# Antibody substitutions at a modelled interface with Actinomadura LexA

Target, the LexA repressor from Actinomadura (possibly a single domain): MDWAKIIKGRALIRAEVTGASMLPALRPGDRLVVLSGGDVAAGDLVVARRPDDPETVIVKRATFRDGDGWWLESDNQDAPGRRDSWDFGAVPDGRVLGRAVARYRPLRRVGLLRRARR

Starting antibody Fv: VH: EVQLVESGGGLVQPGGSLRLSCAASGFTLSSYPIHWVRQAPGKGLEWVASILLKVGRTYYADSVKGRFTISADTSKNTAYLQMNSLRAEDTAVYYCARDLEYLYTRGSHSFGYWGQGTLVTVSS VL: DIQMTQSPSSLSASVGDRVTITCRASQDDFNFLAWYQQKPGKAPKLLIYSASNLQSGVPSRFSGSRSGTDFTLTISSLQPEDFATYYCQQRSRRGTTWTFGQGTKVEIK

Predicted complex (target, then binder):
Amino acid sequence: MDWAKIIKGRALIRAEVTGASMLPALRPGDRLVVLSGGDVAAGDLVVARRPDDPETVIVKRATFRDGDGWWLESDNQDAPGRRDSWDFGAVPDGRVLGRAVARYRPLRRVGLLRRARR
Amino acid sequence: EVQLVESGGGLVQPGGSLRLSCAASGFTLSSYPIHWVRQAPGKGLEWVASILLKVGRTYYADSVKGRFTISADTSKNTAYLQMNSLRAEDTAVYYCARDLEYLYTRGSHSFGYWGQGTLVTVSS
Amino acid sequence: DIQMTQSPSSLSASVGDRVTITCRASQDDFNFLAWYQQKPGKAPKLLIYSASNLQSGVPSRFSGSRSGTDFTLTISSLQPEDFATYYCQQRSRRGTTWTFGQGTKVEIK
Repeated sequence: MDWAKIIKGRALIRAEVTGASMLPALRPGDRLVVLSGGDVAAGDLVVARRPDDPETVIVKRATFRDGDGWWLESDNQDAPGRRDSWDFGAVPDGRVLGRAVARYRPLRRVGLLRRARR
Repeated sequence: EVQLVESGGGLVQPGGSLRLSCAASGFTLSSYPIHWVRQAPGKGLEWVASILLKVGRTYYADSVKGRFTISADTSKNTAYLQMNSLRAEDTAVYYCARDLEYLYTRGSHSFGYWGQGTLVTVSS
Repeated sequence: DIQMTQSPSSLSASVGDRVTITCRASQDDFNFLAWYQQKPGKAPKLLIYSASNLQSGVPSRFSGSRSGTDFTLTISSLQPEDFATYYCQQRSRRGTTWTFGQGTKVEIK
């Protein structure tokens, strides 16, 4: 499963990870704080609508800028059913919902989500 | 059975041009990334170029940018490497390779299938 | 700009020896790392993908492991058919490029 569920809150966007495609950085069941707006940088965790299926929300790693969008990749390329920019191309900026900046569940793994170095 | 067969190698003078072919069978070329890898005599492997037909992208090693062009003809299920402005250091066996799996969980970006190679010699 | 450092460049070993080959990849890299075997006059053959996954048909004496940016190919008990040159490979996410290590030639002692 290569997608996340949006859990809407009053102050900010929240998401729950539902697949293994972002292991080890994100585990299934992780709940994330997503900041909308602002600039995406290489190495950020990005929450977006899948270009070939806009009803599907995904969480992937931004790797490089490609035109008016981002090449987004799974951290775990061996995950069953994973799909990323290798499958659907660069994700346009208009499909980006925001950056995942923190995990707030489960409590034992609460913390900031750091940009991966490239 | 997945097979890749390279052809078009030969002897060429410095500054010349050559086009290599990679005829694919047992799979649809447009469904998988295709790569060219070269090996100079007695030396290691060097990645040269890749074509990602599914998403319309090509990538090149710095050593060949501006001189080499990777392309494909899907009606012939064949990839090509156009090599221009050839230099002595381009002398190598050129292999065509395909990713192991494209839509599965098992190392889709490792080169699982290789052709036999075609020799390019750049010499006066 | 980021390079693979593969070591050693060559080694001599006897049948039955445990052989270890190391590849150091770029820092903080989530690239897939693969290992290939190549015999003279032949194309490379994929042994290990994603650092530790054994390719179908590869004997179980081959294994791969990762510690940070250090990747290791191990042959637990060297066999006569294992005398070959071994290459590691990583993929860069800065434009989707691939780099091979310099190779390790495994020779009979």

The site centres on target W86, in a short helix, surrounded by heavy-chain L52 and H109 and light-chain R91, T96 and W98. Nearby lie target W71, Q77 and the acidic residues D66, E73, D75, D78 and D87. Numbering is sequential along each chain rather than following an antibody scheme.

All structures and outcomes here come from computation, not from an assay. Each candidate is built on and compared with the template, the best design up to that point.

## Heavy-chain S108D and light-chain R93K

Heavy-chain S108, in CDR-H3, grazes target Q77. Light-chain R93, in CDR-L3, packs against target T63 and E73, forms salt bridges with E73 and D75, and hydrogen-bonds to the S74 backbone.

The pair is predicted to be neutral and is not retained. D108 still grazes target Q77, while K93 only brushes T63 and F64. Light-chain S50 loses its hydrogen bond to target D78, and heavy-chain R106 gains a salt bridge there. This gain may offset the losses, but the substitutions cannot be judged separately.

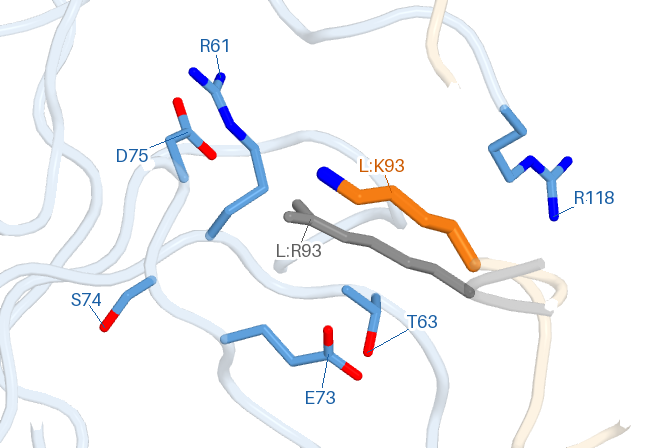
Light-chain R93K near target T63, E73, S74 and D75, with the old side chain gray, the new one orange and target residues blue. In every panel, a dashed line is a polar contact in that particular model; only those that persist from model to model count as bonds in the text.

## Heavy-chain H109I

H109, in CDR-H3, both packs against and hydrogen-bonds to target Q77 and W86.

The candidate underperforms in silico and is set aside. It has no reliable pose from which to read contacts. Isoleucine lacks histidine's flat ring and polar nitrogens, so it probably cannot serve both roles.

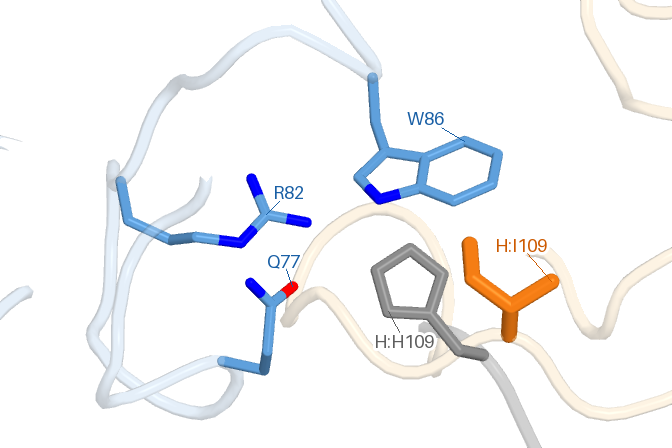
Heavy-chain H109I with target Q77, R82 and W86.

## Heavy-chain R57Y

R57, in CDR-H2, forms a salt bridge with target D66.

Tyrosine is predicted to weaken binding sharply, and the template stands. The model cannot place this candidate with confidence. A likely cause is the lost charge pairing, which a neutral phenol cannot reproduce.

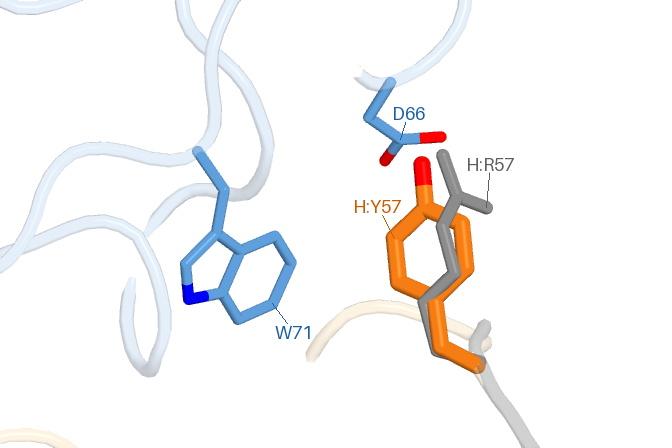
Heavy-chain R57Y, laid onto the template's pose, with target D66 and W71.

## Heavy-chain H109L

Leucine now replaces the histidine that contacts target Q77 and W86.

The modelled interface deteriorates severely, and the candidate is dropped. Its pose is again uncertain. With the branch point moved, an aliphatic side chain still falls short, suggesting that hydrophobic bulk alone does not suit this partly polar spot.

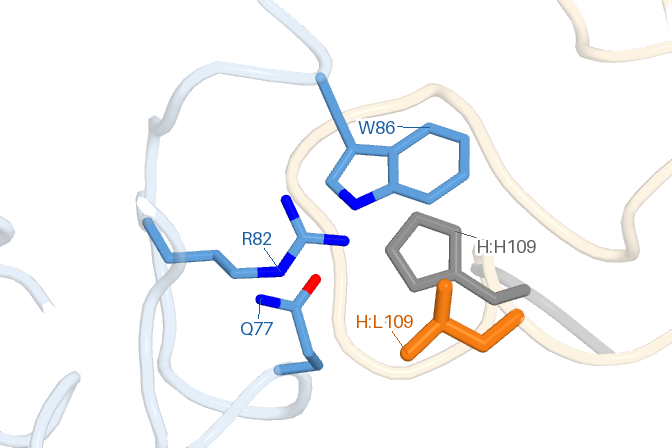
Heavy-chain H109L, laid onto the template's pose, with target Q77, R82 and W86.

## Light-chain F30S/R91M

F30, in CDR-L1, rests against target A116. R91, in CDR-L3, pairs with target E73 and packs against W86.

The combination is predicted to be strongly deleterious and is discarded. No dependable pose emerges. Methionine keeps a long side chain but removes the charge, while serine gives up an aromatic surface. Either loss could be responsible.

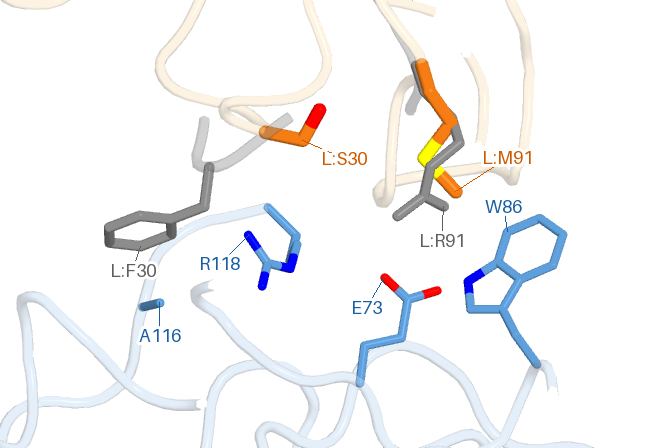
Light-chain F30S/R91M, laid onto the template's pose, with target E73, W86, A116 and R118.

## Light-chain R91V/W98F

Both CDR-L3 residues lie against target W86, and R91 also supplies a salt bridge to E73.

This candidate underperforms by a wide margin in silico, leaving the template unchanged. Its placement is unresolved. Both side chains shrink, which could loosen the enclosure of target W86. Loss of R91 is shared with the previous candidate, making it a suspect, but neither isolates it.

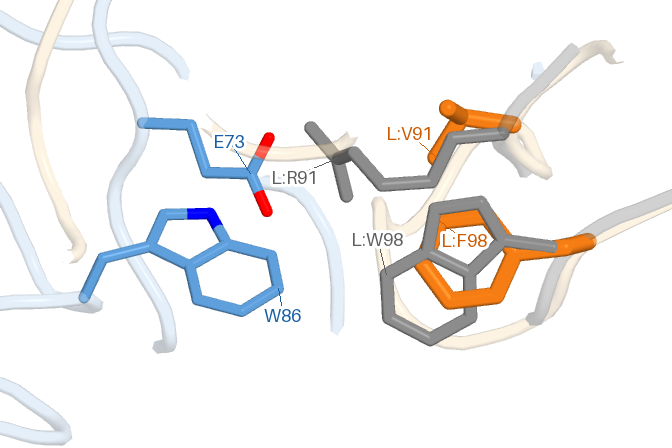
Light-chain R91V/W98F, laid onto the template's pose, with target E73 and W86.

## Heavy-chain S108W

S108 makes only marginal contact with target Q77 and directly precedes heavy-chain H109.

Tryptophan is expected to hurt considerably and is not adopted. The model settles on no trustworthy pose. Because the smaller aspartate was tolerated alongside light-chain R93K, the indole may crowd the interface or distort CDR-H3.

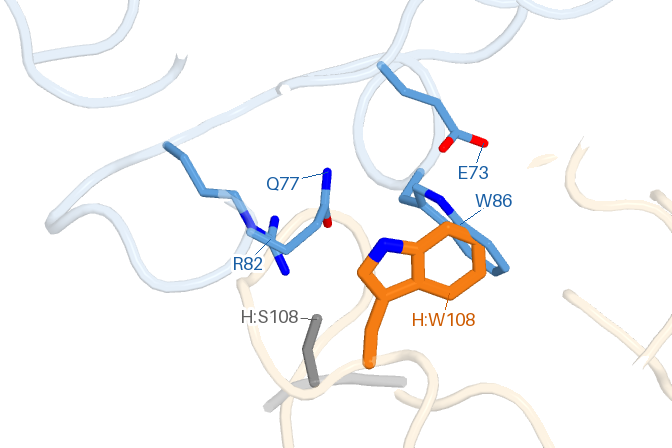
Heavy-chain S108W, laid onto the template's pose, with target E73, Q77, R82 and W86.

## Light-chain Y49D

Y49 is a framework residue that just reaches target D78.

The predicted effect is neutral, so tyrosine stays. D49 has no persistent target contact. Light-chain S50 loses its hydrogen bond to target D78, and light-chain R93 its packing against target T63. These contacts appear to contribute little.

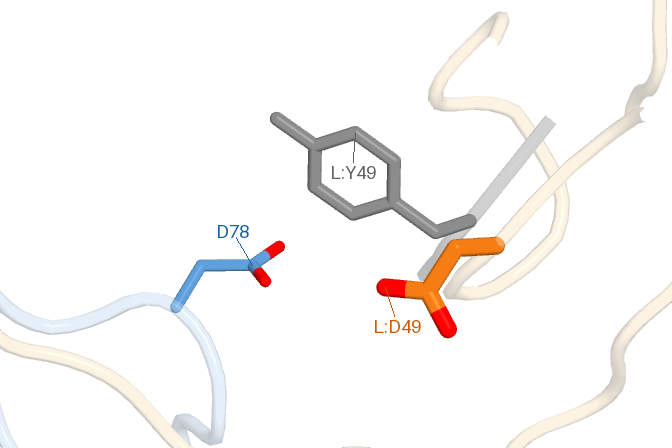
Light-chain Y49D with target D78.

## Light-chain W98N

W98 packs its indole against target W86.

Predicted binding weakens greatly, and the substitution is rejected. Although the pose is unreliable, this single substitution does isolate W98. Small, polar asparagine probably cannot replace its broad aromatic surface.

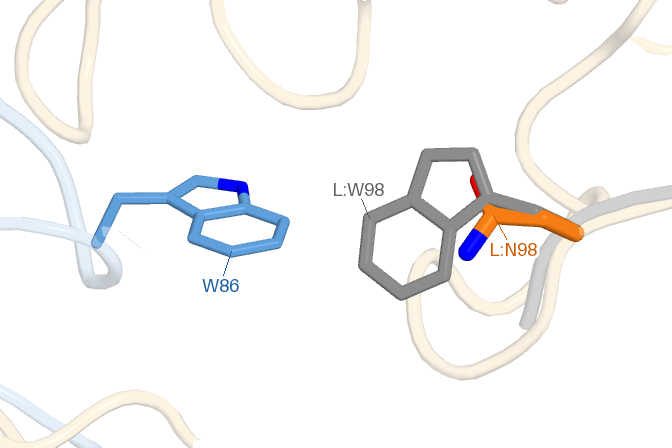
Light-chain W98N, laid onto the template's pose, with target W86.

## Heavy-chain L103M

L103, in CDR-H3, has no consistent contact with the target.

The candidate outperforms the template in silico and replaces it. M103 lightly touches target G81 and R82. Its longer, flexible side chain may reach this loop more easily, although such faint contacts explain the gain only weakly.

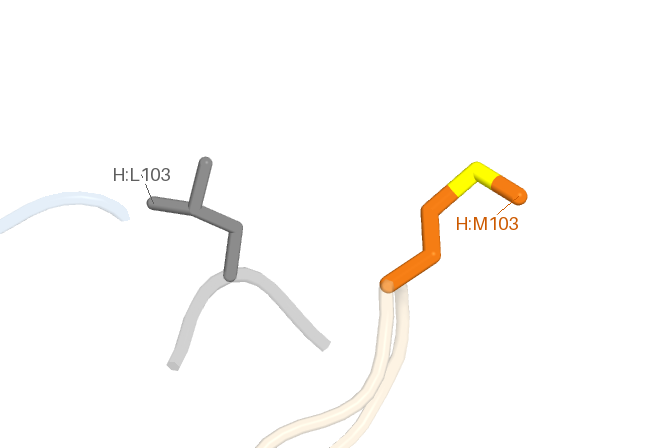
Heavy-chain L103M, with the old binder laid onto the new pose and no target residue close enough to draw.

## Light-chain F32D

F32, in CDR-L1, packs against target Q77.

The modelled interface improves, and F32D joins heavy-chain L103M in the template. D32 itself makes no lasting target contact. Relative to the preceding template, light-chain F30 gains packing against target D75 and A116, and light-chain R93 gains a hydrogen bond to the target S74 backbone. Removing the ring may let these neighbours settle closer.

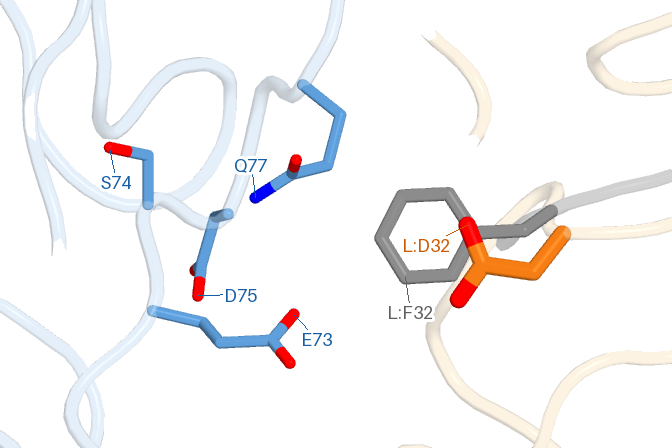
Light-chain F32D with target E73, S74, D75 and Q77.

## Light-chain D29T

In the current template, D29 of CDR-L1 forms salt bridges with target R114 and R117. It also packs against R117 and hydrogen-bonds to its backbone.

Threonine is expected neither to help nor to hurt, and aspartate is kept. T29 loses steady contact with the target. Light-chain F30 shifts from target A116 to R61, and light-chain R93 gains packing against target D75. These adjustments may compensate, or salt bridges to the target's C-terminal tail may be worth little.

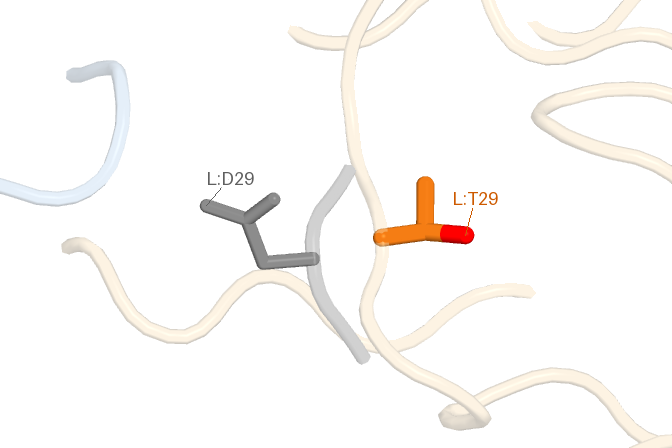
Light-chain D29T, with the old binder laid onto the new pose and no target residue close enough to draw.

## Heavy-chain H109T

H109 now hydrogen-bonds to target Q77, R82 and W86, and packs against W86.

The substitution is predicted to be highly deleterious and is not carried forward. T109 holds no stable target contact. Heavy-chain P33 also loses its packing against target W86, and light-chain R93 its hydrogen bond to the target D75 backbone. Together with isoleucine and leucine, threonine suggests that this position needs histidine's combination of reach, flatness and polarity.

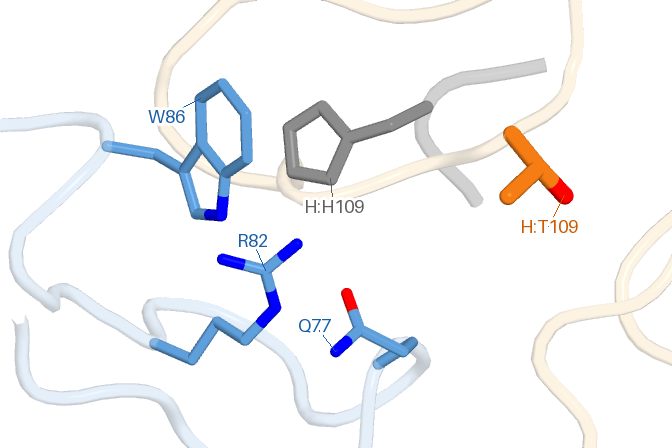
Heavy-chain H109T with target Q77, R82 and W86.

## Light-chain D28Y/G95D

D28, in CDR-L1, makes no regular target contact, while G95, in CDR-L3, skims target F64.

The pair is predicted to be beneficial and enters the template. Y28 brushes target R118, and D95 remains in slight contact with F64. Tyrosine could offer the arginine an aromatic face, and aspartate could restrict the loop's flexibility. The contacts are too light to explain the result, and neither substitution can be credited alone.

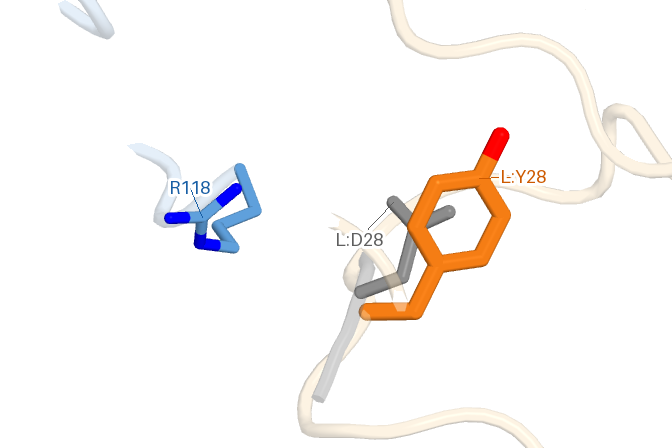
Light-chain D28Y with target R118.

## The resulting design

The best design carries heavy-chain L103M and light-chain D28Y/F32D/G95D. It far outperforms the starting antibody in silico, and its interface is modelled with confidence.

Its sequence is: VH: EVQLVESGGGLVQPGGSLRLSCAASGFTLSSYPIHWVRQAPGKGLEWVASILLKVGRTYYADSVKGRFTISADTSKNTAYLQMNSLRAEDTAVYYCARDLEYMYTRGSHSFGYWGQGTLVTVSS VL: DIQMTQSPSSLSASVGDRVTITCRASQYDFNDLAWYQQKPGKAPKLLIYSASNLQSGVPSRFSGSRSGTDFTLTISSLQPEDFATYYCQQRSRRDTTWTFGQGTKVEIK

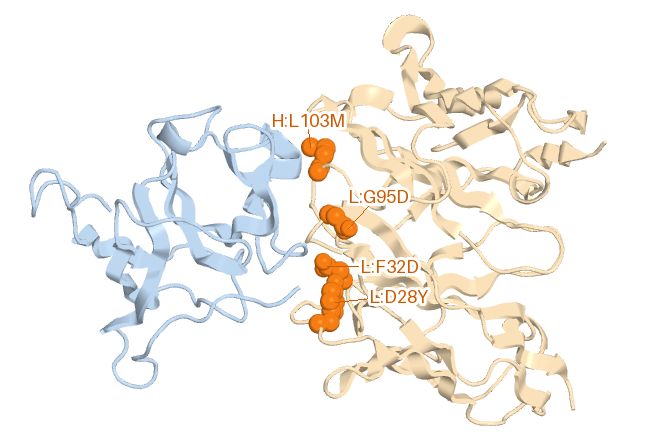
The whole final complex, with the target pale blue, the binder pale orange and side chains that differ from the start as orange spheres.

## What the predictions favor

The predictions favor keeping target W86 enclosed, with a large aromatic at light-chain 98 and histidine at heavy-chain 109, which also bonds to target Q77 and R82. Heavy-chain P33 and L52 and light-chain T96 complete this packing but were not varied.

Positive side chains suit the surrounding acids. The clearest case is heavy-chain R57 opposite target D66. Light-chain R91 opposite target E73 is probably important too, though it was only changed in pairs. Light-chain R93 appears more tolerant, and the pairing of heavy-chain K54 with target D87 is untested.

Predicted gains arise at the margins, from methionine at heavy-chain 103, aspartate at light-chain 32 and the light-chain Y28/D95 pair. The predictions argue against aliphatic residues or threonine at heavy-chain 109, tryptophan-sized bulk at heavy-chain 108, a small polar residue at light-chain 98, and removing the charges that face target D66 and, less certainly, E73.